Interviewer: The target is the Phage-Barnase-EndoU-ColicinE5/D-RelE like nuclease 3 domain-containing protein from Acinetobacter.

Its sequence is: MTTINNSENLIEKVGGIDRAIALEAMLQKHAVPEGWKISIINGMWHRSSVGFTHSDLRTAISEHDEFKVGDLVVHPKFDNKKIYEIIKIKGDLFTVFYDRNSHSFRSDLRHATPSEIKAGHRLEAERHG

The starting nanobody, numbered sequentially along its chain, is: QVQLVETGGGLVQPGGSLRLSCTASGFNFKYYRMHWVRQAPGKGLEWLSSIRELSGYPSYADSVKGRFTISRDNAKNTLYLQMNSLQPDDTAVYFCARQIYGSRNGELDYWGQGTQVTVSS

Modelled complex:
Amino acid sequence: MTTINNSENLIEKVGGIDRAIALEAMLQKHAVPEGWKISIINGMWHRSSVGFTHSDLRTAISEHDEFKVGDLVVHPKFDNKKIYEIIKIKGDLFTVFYDRNSHSFRSDLRHATPSEIKAGHRLEAERHG
Amino acid sequence: QVQLVETGGGLVQPGGSLRLSCTASGFNFKYYRMHWVRQAPGKGLEWLSSIRELSGYPSYADSVKGRFTISRDNAKNTLYLQMNSLQPDDTAVYFCARQIYGSRNGELDYWGQGTQVTVSS
């Protein structure tokens, strides 16, 4: 069953979350009118009769980082490399599950990446680069 | 390579029960949300149920709630659908499917070949 996800489609269309954030910053820096529709051609944005707006992009970025019940997450600052499932959110307090319920704060967590899901554990990024 | 293989379909009388199995290989099964979907003759796909990766928390379509039970055994890389109180309207090909990781719309990327369930007197 296929569903439409405008926010995730938009992040992918612009080349990923880092490029989406950079694009949003560029649109803000150049004071691009909020109602303009924008398309990406060869890595460059253009006004067009179709496409997305600055507001669409901001919404997509916000929704990309939002935690929801059922999401898979890791603890980037802990020694623990397990992947957890969020089973309850109450404010900043999260109940997470690996093999039993545990508690974490929102600031302890980030989403697991596709590479981490494939590996079955949290992966470390290169530090000095 | 990702593979999903459904088994357990067959012919059953109204009121009967069947248990479907879906054996997964080629990926870390326990970190993927899994679904059951069916297609009745001449109709479109109907979502039936999903089950969360680790907790095993299930969700059901209203049409099957109370009659069908989804479960998973992550140690055996196997997804199950227990179907009770089957009626002729449940006649369909039943598919297991894997949800794309990170899909907020629940998009499904890999499907099994399906198993036929026929409910008939």

Designer: All structures and the effect of every swap come from computed predictions, not measurements.

Interviewer: What does Y57S do in the binder's CDR2?

Designer: Predicted binding is reduced, so the starting design stays. Binder Tyr57 has no consistent contact with the target, yet the serine design cannot be placed reliably. The contacts don't explain this loss.

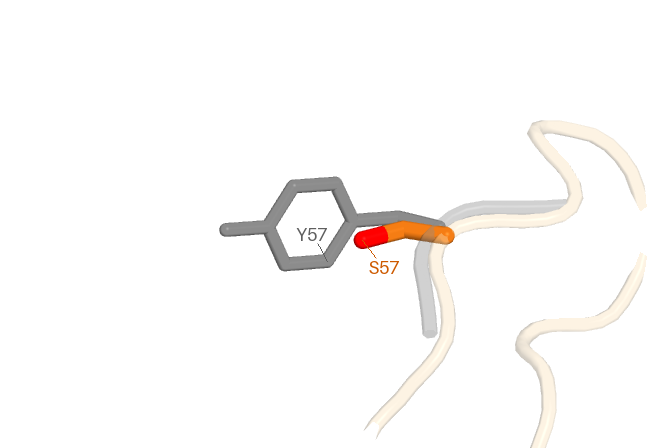
Y57S, with the old side chain gray and the new one orange; target residues, blue in close-ups, are too distant to appear here. In every panel, a dashed line is a polar contact in that particular model; the text follows the consensus of the predictions, so the two can differ.

Interviewer: What about R52N+E107Y, in CDR2 and CDR3?

Designer: The pair brings a large predicted loss and is dropped. Binder Arg52 rests against target Gly70 and Glu85, while binder Glu107 only grazes target Thr2. After the swaps, the binding mode is uncertain. Removing a positive charge beside target Glu85 may hurt, but neither swap can be blamed alone.

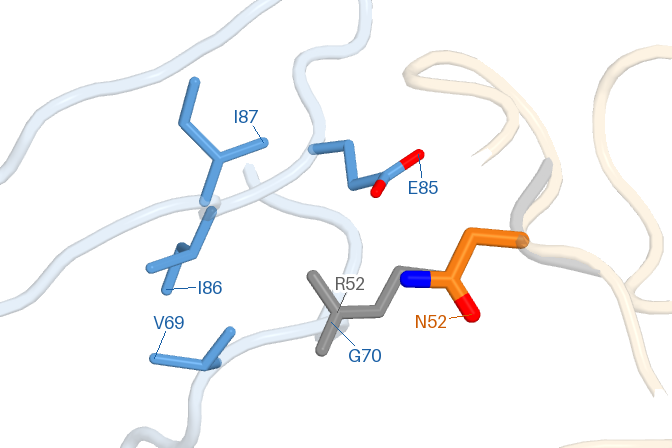
R52N laid onto the earlier pose, near target Gly70, Glu85 and Ile87.

Interviewer: And N105H in CDR3?

Designer: It is predicted to be tolerated, with no gain, so it isn't kept. Binder Asn105 touches target Ile4, whereas histidine finds no lasting partner. That contact seems to contribute little.

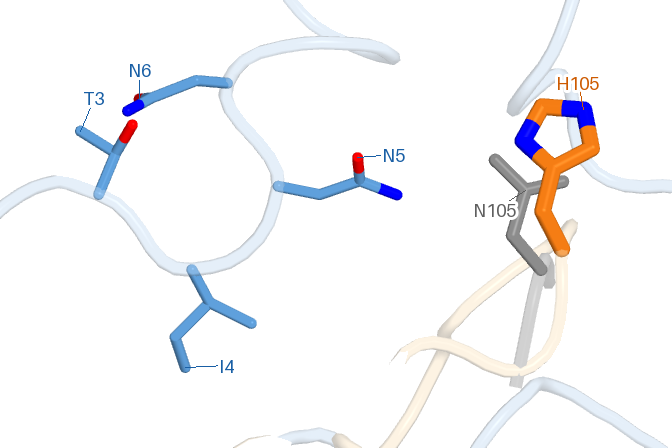
N105H beside target Thr3, Ile4, Asn5 and Asn6.

Interviewer: How does Y101F fare in the same loop?

Designer: It is predicted to weaken binding, so tyrosine stays. Binder Tyr101 lies against target Leu72, Ala112, Thr113, Pro114 and Ile117, and hydrogen-bonds to the Ala112 backbone. Phenylalanine keeps the ring but lacks the hydroxyl, and the design has no dependable pose. The hydrogen bond probably helps fix the ring on this largely nonpolar patch.

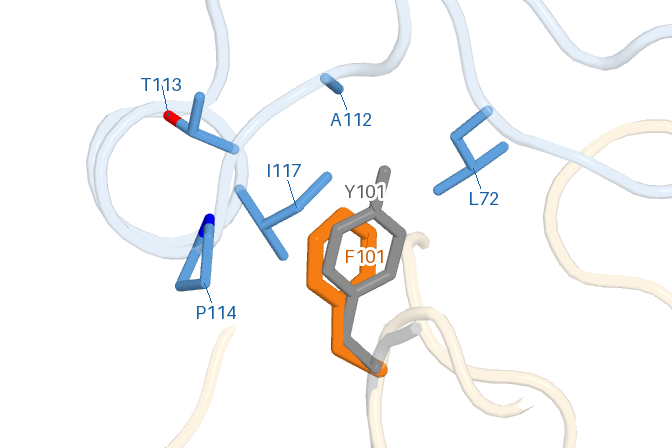
Y101F with target Leu72, Ala112, Pro114 and Ile117.

Interviewer: What happens with Y31V in CDR1?

Designer: The predicted effect is strongly negative, and the swap is discarded. Binder Tyr31 covers target Leu72, Ile83, Ile117 and Gly120, with a hydrogen bond to the Gly120 backbone. With valine, no convincing complex emerges. Valine is short and branches close to the backbone, so it may be unable to span this hydrophobic surface.

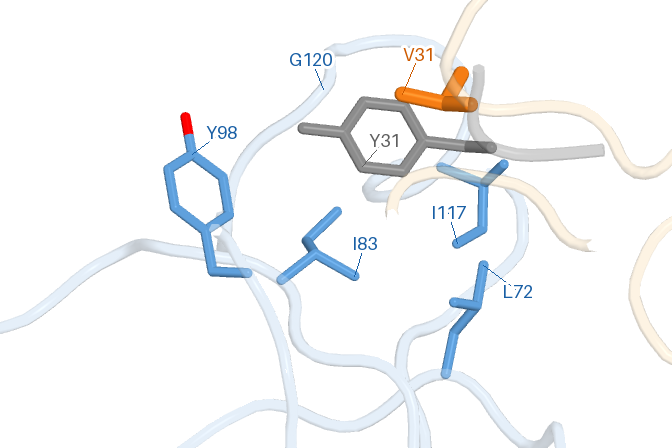
Y31V among target Leu72, Ile83, Ile117 and Gly120.

Interviewer: What does E53Q do in CDR2?

Designer: Predicted binding is improved, making this the best design so far. Binder Glu53 touches target Leu72 but puts its negative charge near target Glu85. Glutamine is similar in size, neutral, and keeps the Leu72 contact, so relief of repulsion is the likely benefit. Elsewhere, binder Arg104 gains packing with target Lys68 and a salt bridge to target Asp71, while binder Arg52 loses touch with target Gly70.

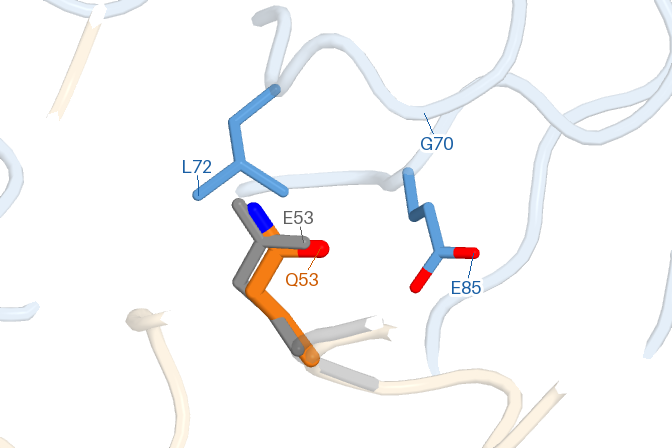
E53Q near target Gly70, Leu72 and Glu85.

Interviewer: With E53Q carried forward, what about Y101M?

Designer: That is predicted to be damaging and isn't kept. Methionine still reaches target Leu72 and Ile117, but gives up tyrosine's packing with target Ala112 and Pro114 and its hydrogen bond. Binder Asn28 also loses its bond to the backbone of target Lys118. New hydrogen bonds from binder Gln53 and Arg104 to the backbones of target Gly70 and Glu63, respectively, apparently don't compensate.

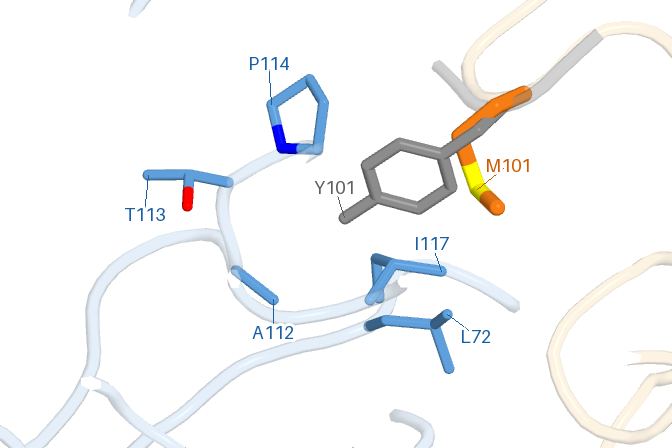
Y101M facing target Leu72, Ala112, Pro114 and Ile117.

Interviewer: And Y101I?

Designer: This is a predicted loss too, so binder Tyr101 remains. Isoleucine retains only the contact with target Ile117, although binder Gln53 again bonds to the target Gly70 backbone. Taken with phenylalanine and methionine, it suggests that hydrophobicity alone is not enough here: the site seems to favor a broad ring tipped with a hydroxyl.

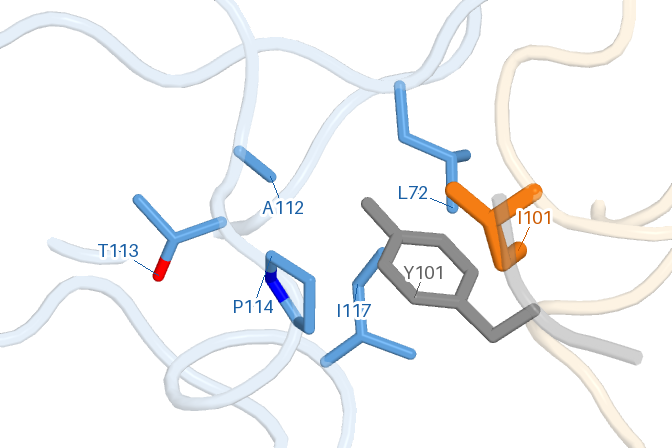
Y101I with target Leu72, Ala112, Pro114 and Ile117.

Interviewer: How about E107H, further along CDR3?

Designer: Predicted binding is essentially unchanged, and glutamate stays. Binder Glu107 only brushes target Asn5 in the best design so far, and histidine makes no persistent contact. A position this peripheral appears to care little about losing its charge.

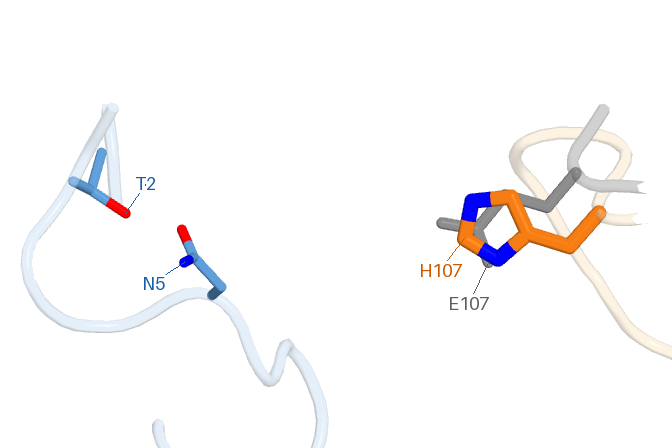
E107H near target Thr2 and Asn5.

Interviewer: What comes of L54Y in CDR2?

Designer: Predicted binding is sharply reduced, so the swap is dropped. Binder Leu54 nestles against target Tyr84, Glu85 and Phe97, and its backbone hydrogen-bonds to Glu85. The tyrosine design has no well-defined placement. Its larger ring may crowd the site and pull that backbone bond out of line.

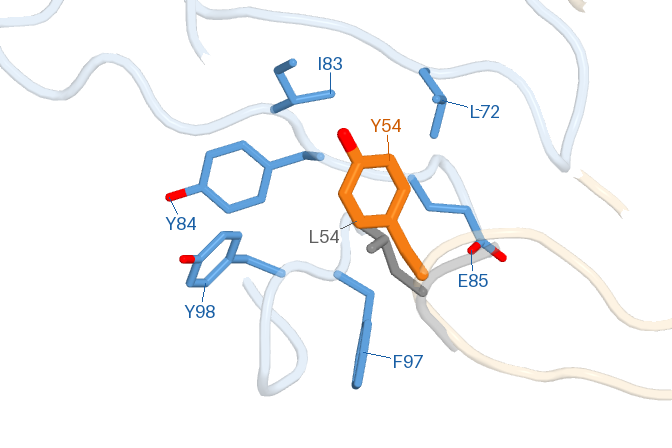
L54Y laid onto the earlier pose, by target Tyr84, Glu85 and Phe97.

Interviewer: Back in CDR1, what does Y31L do?

Designer: It is predicted to strengthen binding, and joins E53Q in the best design so far. Leucine keeps tyrosine's packing with target Leu72, Ile83, Ile117 and Gly120, without the hydrogen bond. Binder Arg104 meanwhile loses its bond to the target Glu66 backbone, along with its packing and like-charge proximity to target Lys68. Leucine extends further than valine, so position 31 seems to need nonpolar reach more than a hydroxyl.

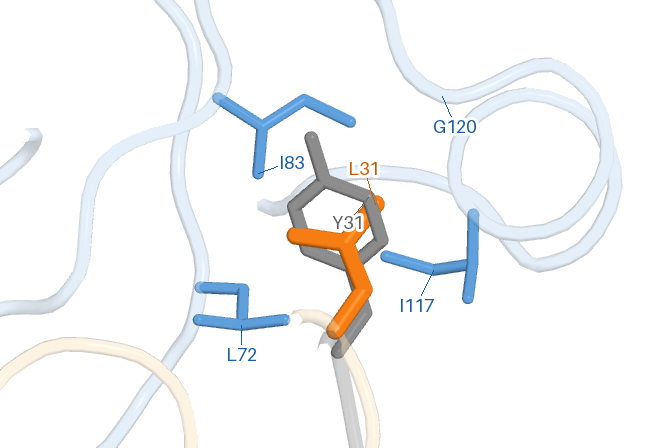
Y31L among target Leu72, Ile83, Ile117 and Gly120.

Interviewer: On that design, what about L54V?

Designer: There is a large predicted loss, and leucine stays. Where binder Leu54 fits against target Tyr84, Glu85 and Phe97, valine leaves the arrangement of the complex in doubt. Both a smaller and a larger side chain fare badly, which points to a requirement for shape.

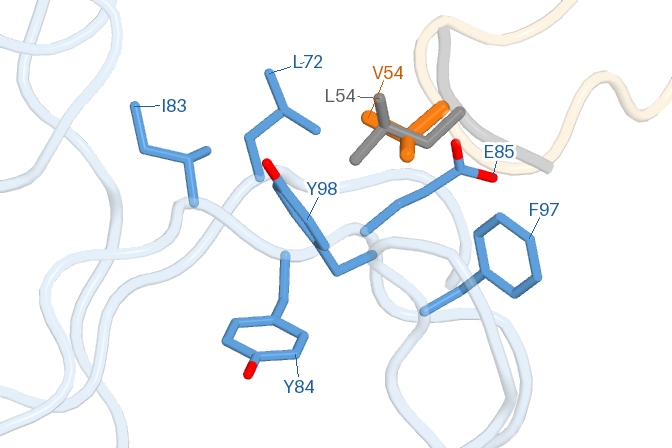
L54V laid onto the earlier pose, with target Tyr84, Glu85 and Phe97.

Interviewer: And S55K, next door?

Designer: It is predicted to be very damaging, so serine is retained. Binder Ser55 hydrogen-bonds to target Glu85 through both backbone and side chain, whereas the lysine design has no trustworthy pose. Lysine's charge complements glutamate, but its long, flexible chain probably cannot reproduce serine's close-range geometry.

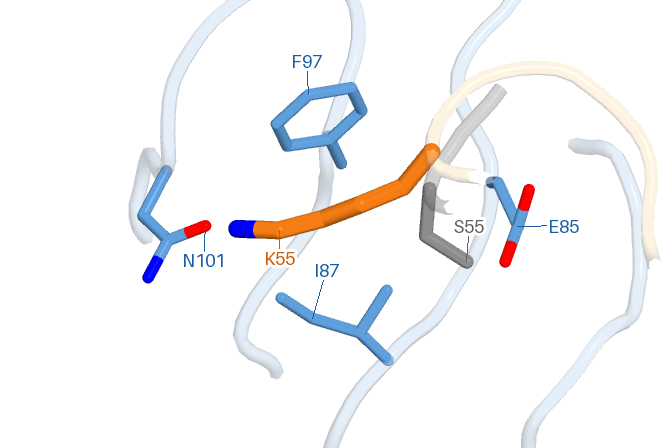
S55K laid onto the earlier pose, near target Glu85, Ile87, Phe97 and Asn101.

Interviewer: How does L54E fare?

Designer: The predicted effect is strongly negative, and the swap is left behind. The binder no longer settles clearly on the target. Glutamate would put a charge where binder Leu54 meets target Tyr84 and Phe97, right beside the negative Glu85. Of the residues tried, only leucine appears to combine suitable shape and chemistry.

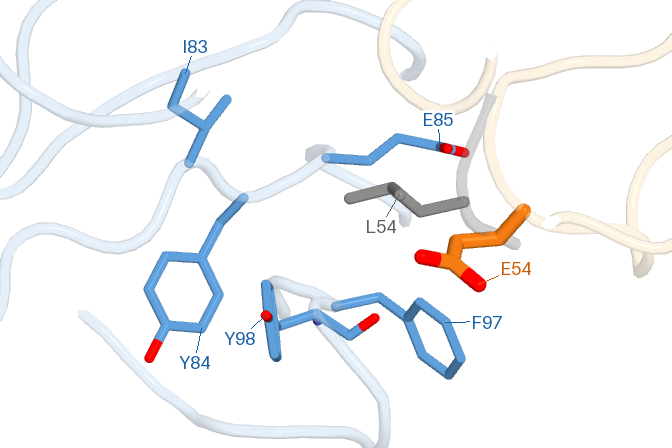
L54E laid onto the earlier pose, beside target Tyr84, Glu85 and Phe97.

Interviewer: What about L31F in CDR1?

Designer: Predicted binding is about the same, so binder Leu31 stays. Phenylalanine likewise covers target Leu72, Ile83, Ile117 and Gly120. Binder Arg104 regains its bond to the target Glu66 backbone, but also comes near the positive charge of target Lys68. This patch seems to accept either an aliphatic or an aromatic side chain of sufficient length.

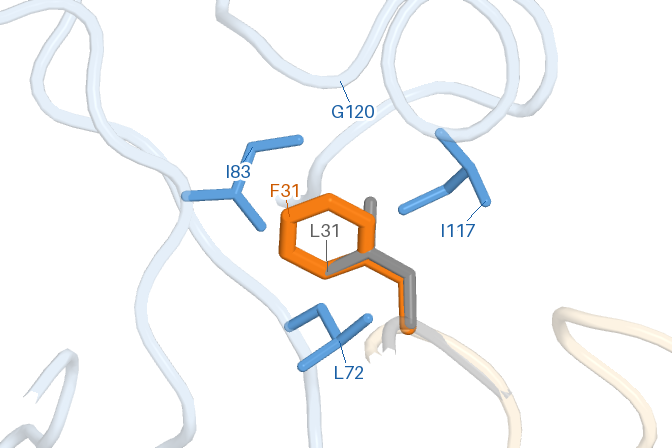
L31F, with the old binder laid onto the new pose, among target Leu72, Ile83, Ile117 and Gly120.

Interviewer: What happens with Q53K+Y101I, in CDR2 and CDR3?

Designer: Together they are predicted to weaken binding greatly, and neither is kept. Beforehand, binder Gln53 touches target Leu72 and binder Tyr101 holds the patch around target Ala112. Afterwards, no pose is reliable. Y101I alone is a predicted loss on an earlier design, so it probably contributes, but lysine's share is not isolated.

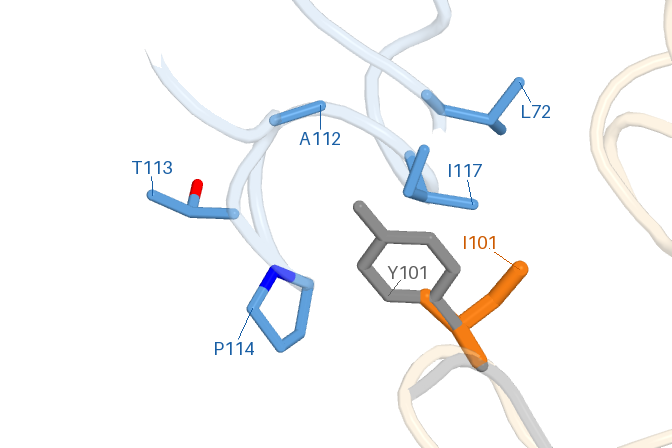
Y101I laid onto the earlier pose, with target Leu72, Ala112, Pro114 and Ile117.

Interviewer: And Y32F in CDR1?

Designer: The swap is predicted to be tolerated, without displacing the best design so far. Both rings lean on target Ile117. Unlike binder Tyr101, binder Tyr32 makes no hydrogen bond to the target, which may explain why its hydroxyl is dispensable.

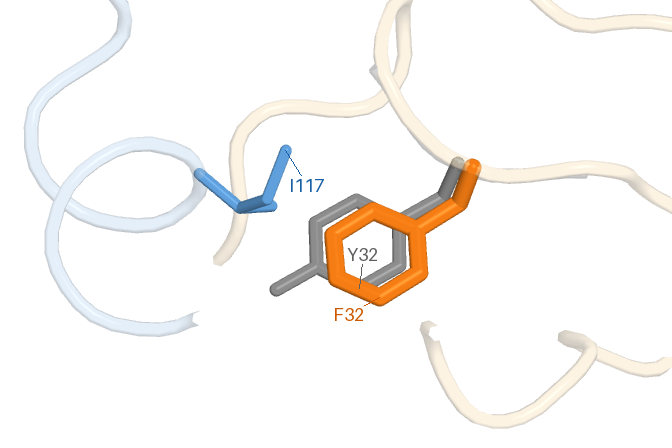
Y32F beside target Ile117.

Interviewer: What does I100K+N105S do in CDR3?

Designer: The pair gives a predicted gain, and both swaps are kept. Neither isoleucine nor lysine at binder position 100 engages the target consistently. Binder Asn105 has no regular partner by this stage, whereas serine hydrogen-bonds to target Glu12. Binder Arg104 also gains packing with target Glu8 and Lys68 and a bond to the target Glu66 backbone. The loop may be better seated, but neither swap can take the credit alone.

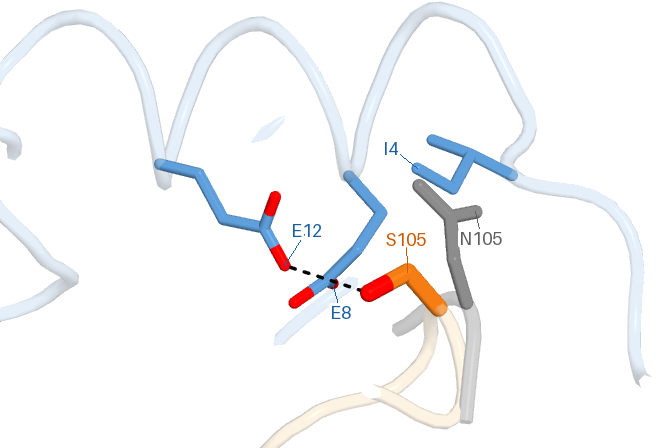
N105S, with the old binder laid onto the new pose, near target Ile4, Glu8 and Glu12.

Interviewer: Which design is best overall?

Designer: The one carrying Y31L+E53Q+I100K+N105S. Its predicted binding is greatly improved over the start, though confidence in the modelled interface is moderate.

Its sequence is: QVQLVETGGGLVQPGGSLRLSCTASGFNFKLYRMHWVRQAPGKGLEWLSSIRQLSGYPSYADSVKGRFTISRDNAKNTLYLQMNSLQPDDTAVYFCARQKYGSRSGELDYWGQGTQVTVSS

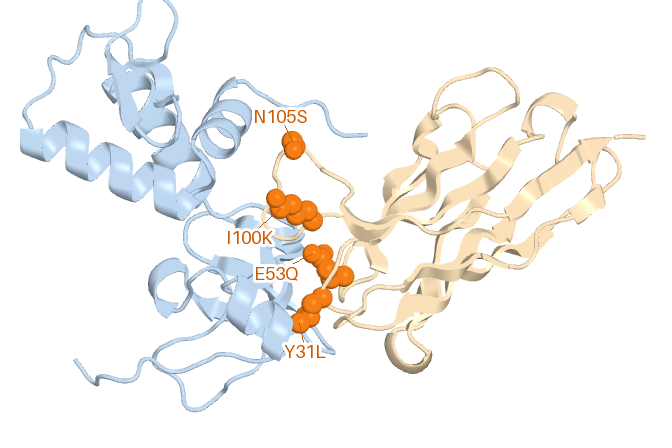
The final complex, with the target pale blue, the binder pale orange and the side chains changed by Y31L+E53Q+I100K+N105S as orange spheres.

Interviewer: So what does this target want from a binder?

Designer: The predictions favor covering the hydrophobic surface around target Leu72, Ile83 and Ile117. On the binder, that means leucine or phenylalanine at 31, tyrosine or phenylalanine at 32, and tyrosine at 101, whose hydroxyl reaches the target backbone. Binder Asn28 adds hydrogen bonds nearby.

Around target Glu85, they favor neutral glutamine at binder position 53, leucine at 54 and a small, hydrogen-bonding serine at 55, with Arg52 alongside. In CDR3, the favored design pairs binder Arg104 with target Asp71 and binder Ser105 with target Glu12, accompanied by binder Lys100.

They argue against shortening binder position 31 to valine, placing negative charge near target Glu85, changing the shape of binder Leu54, or giving up the hydrogen bonds of binder Ser55 and Tyr101. They also favor keeping binder Tyr57 over serine, even though it has no steady partner on the target.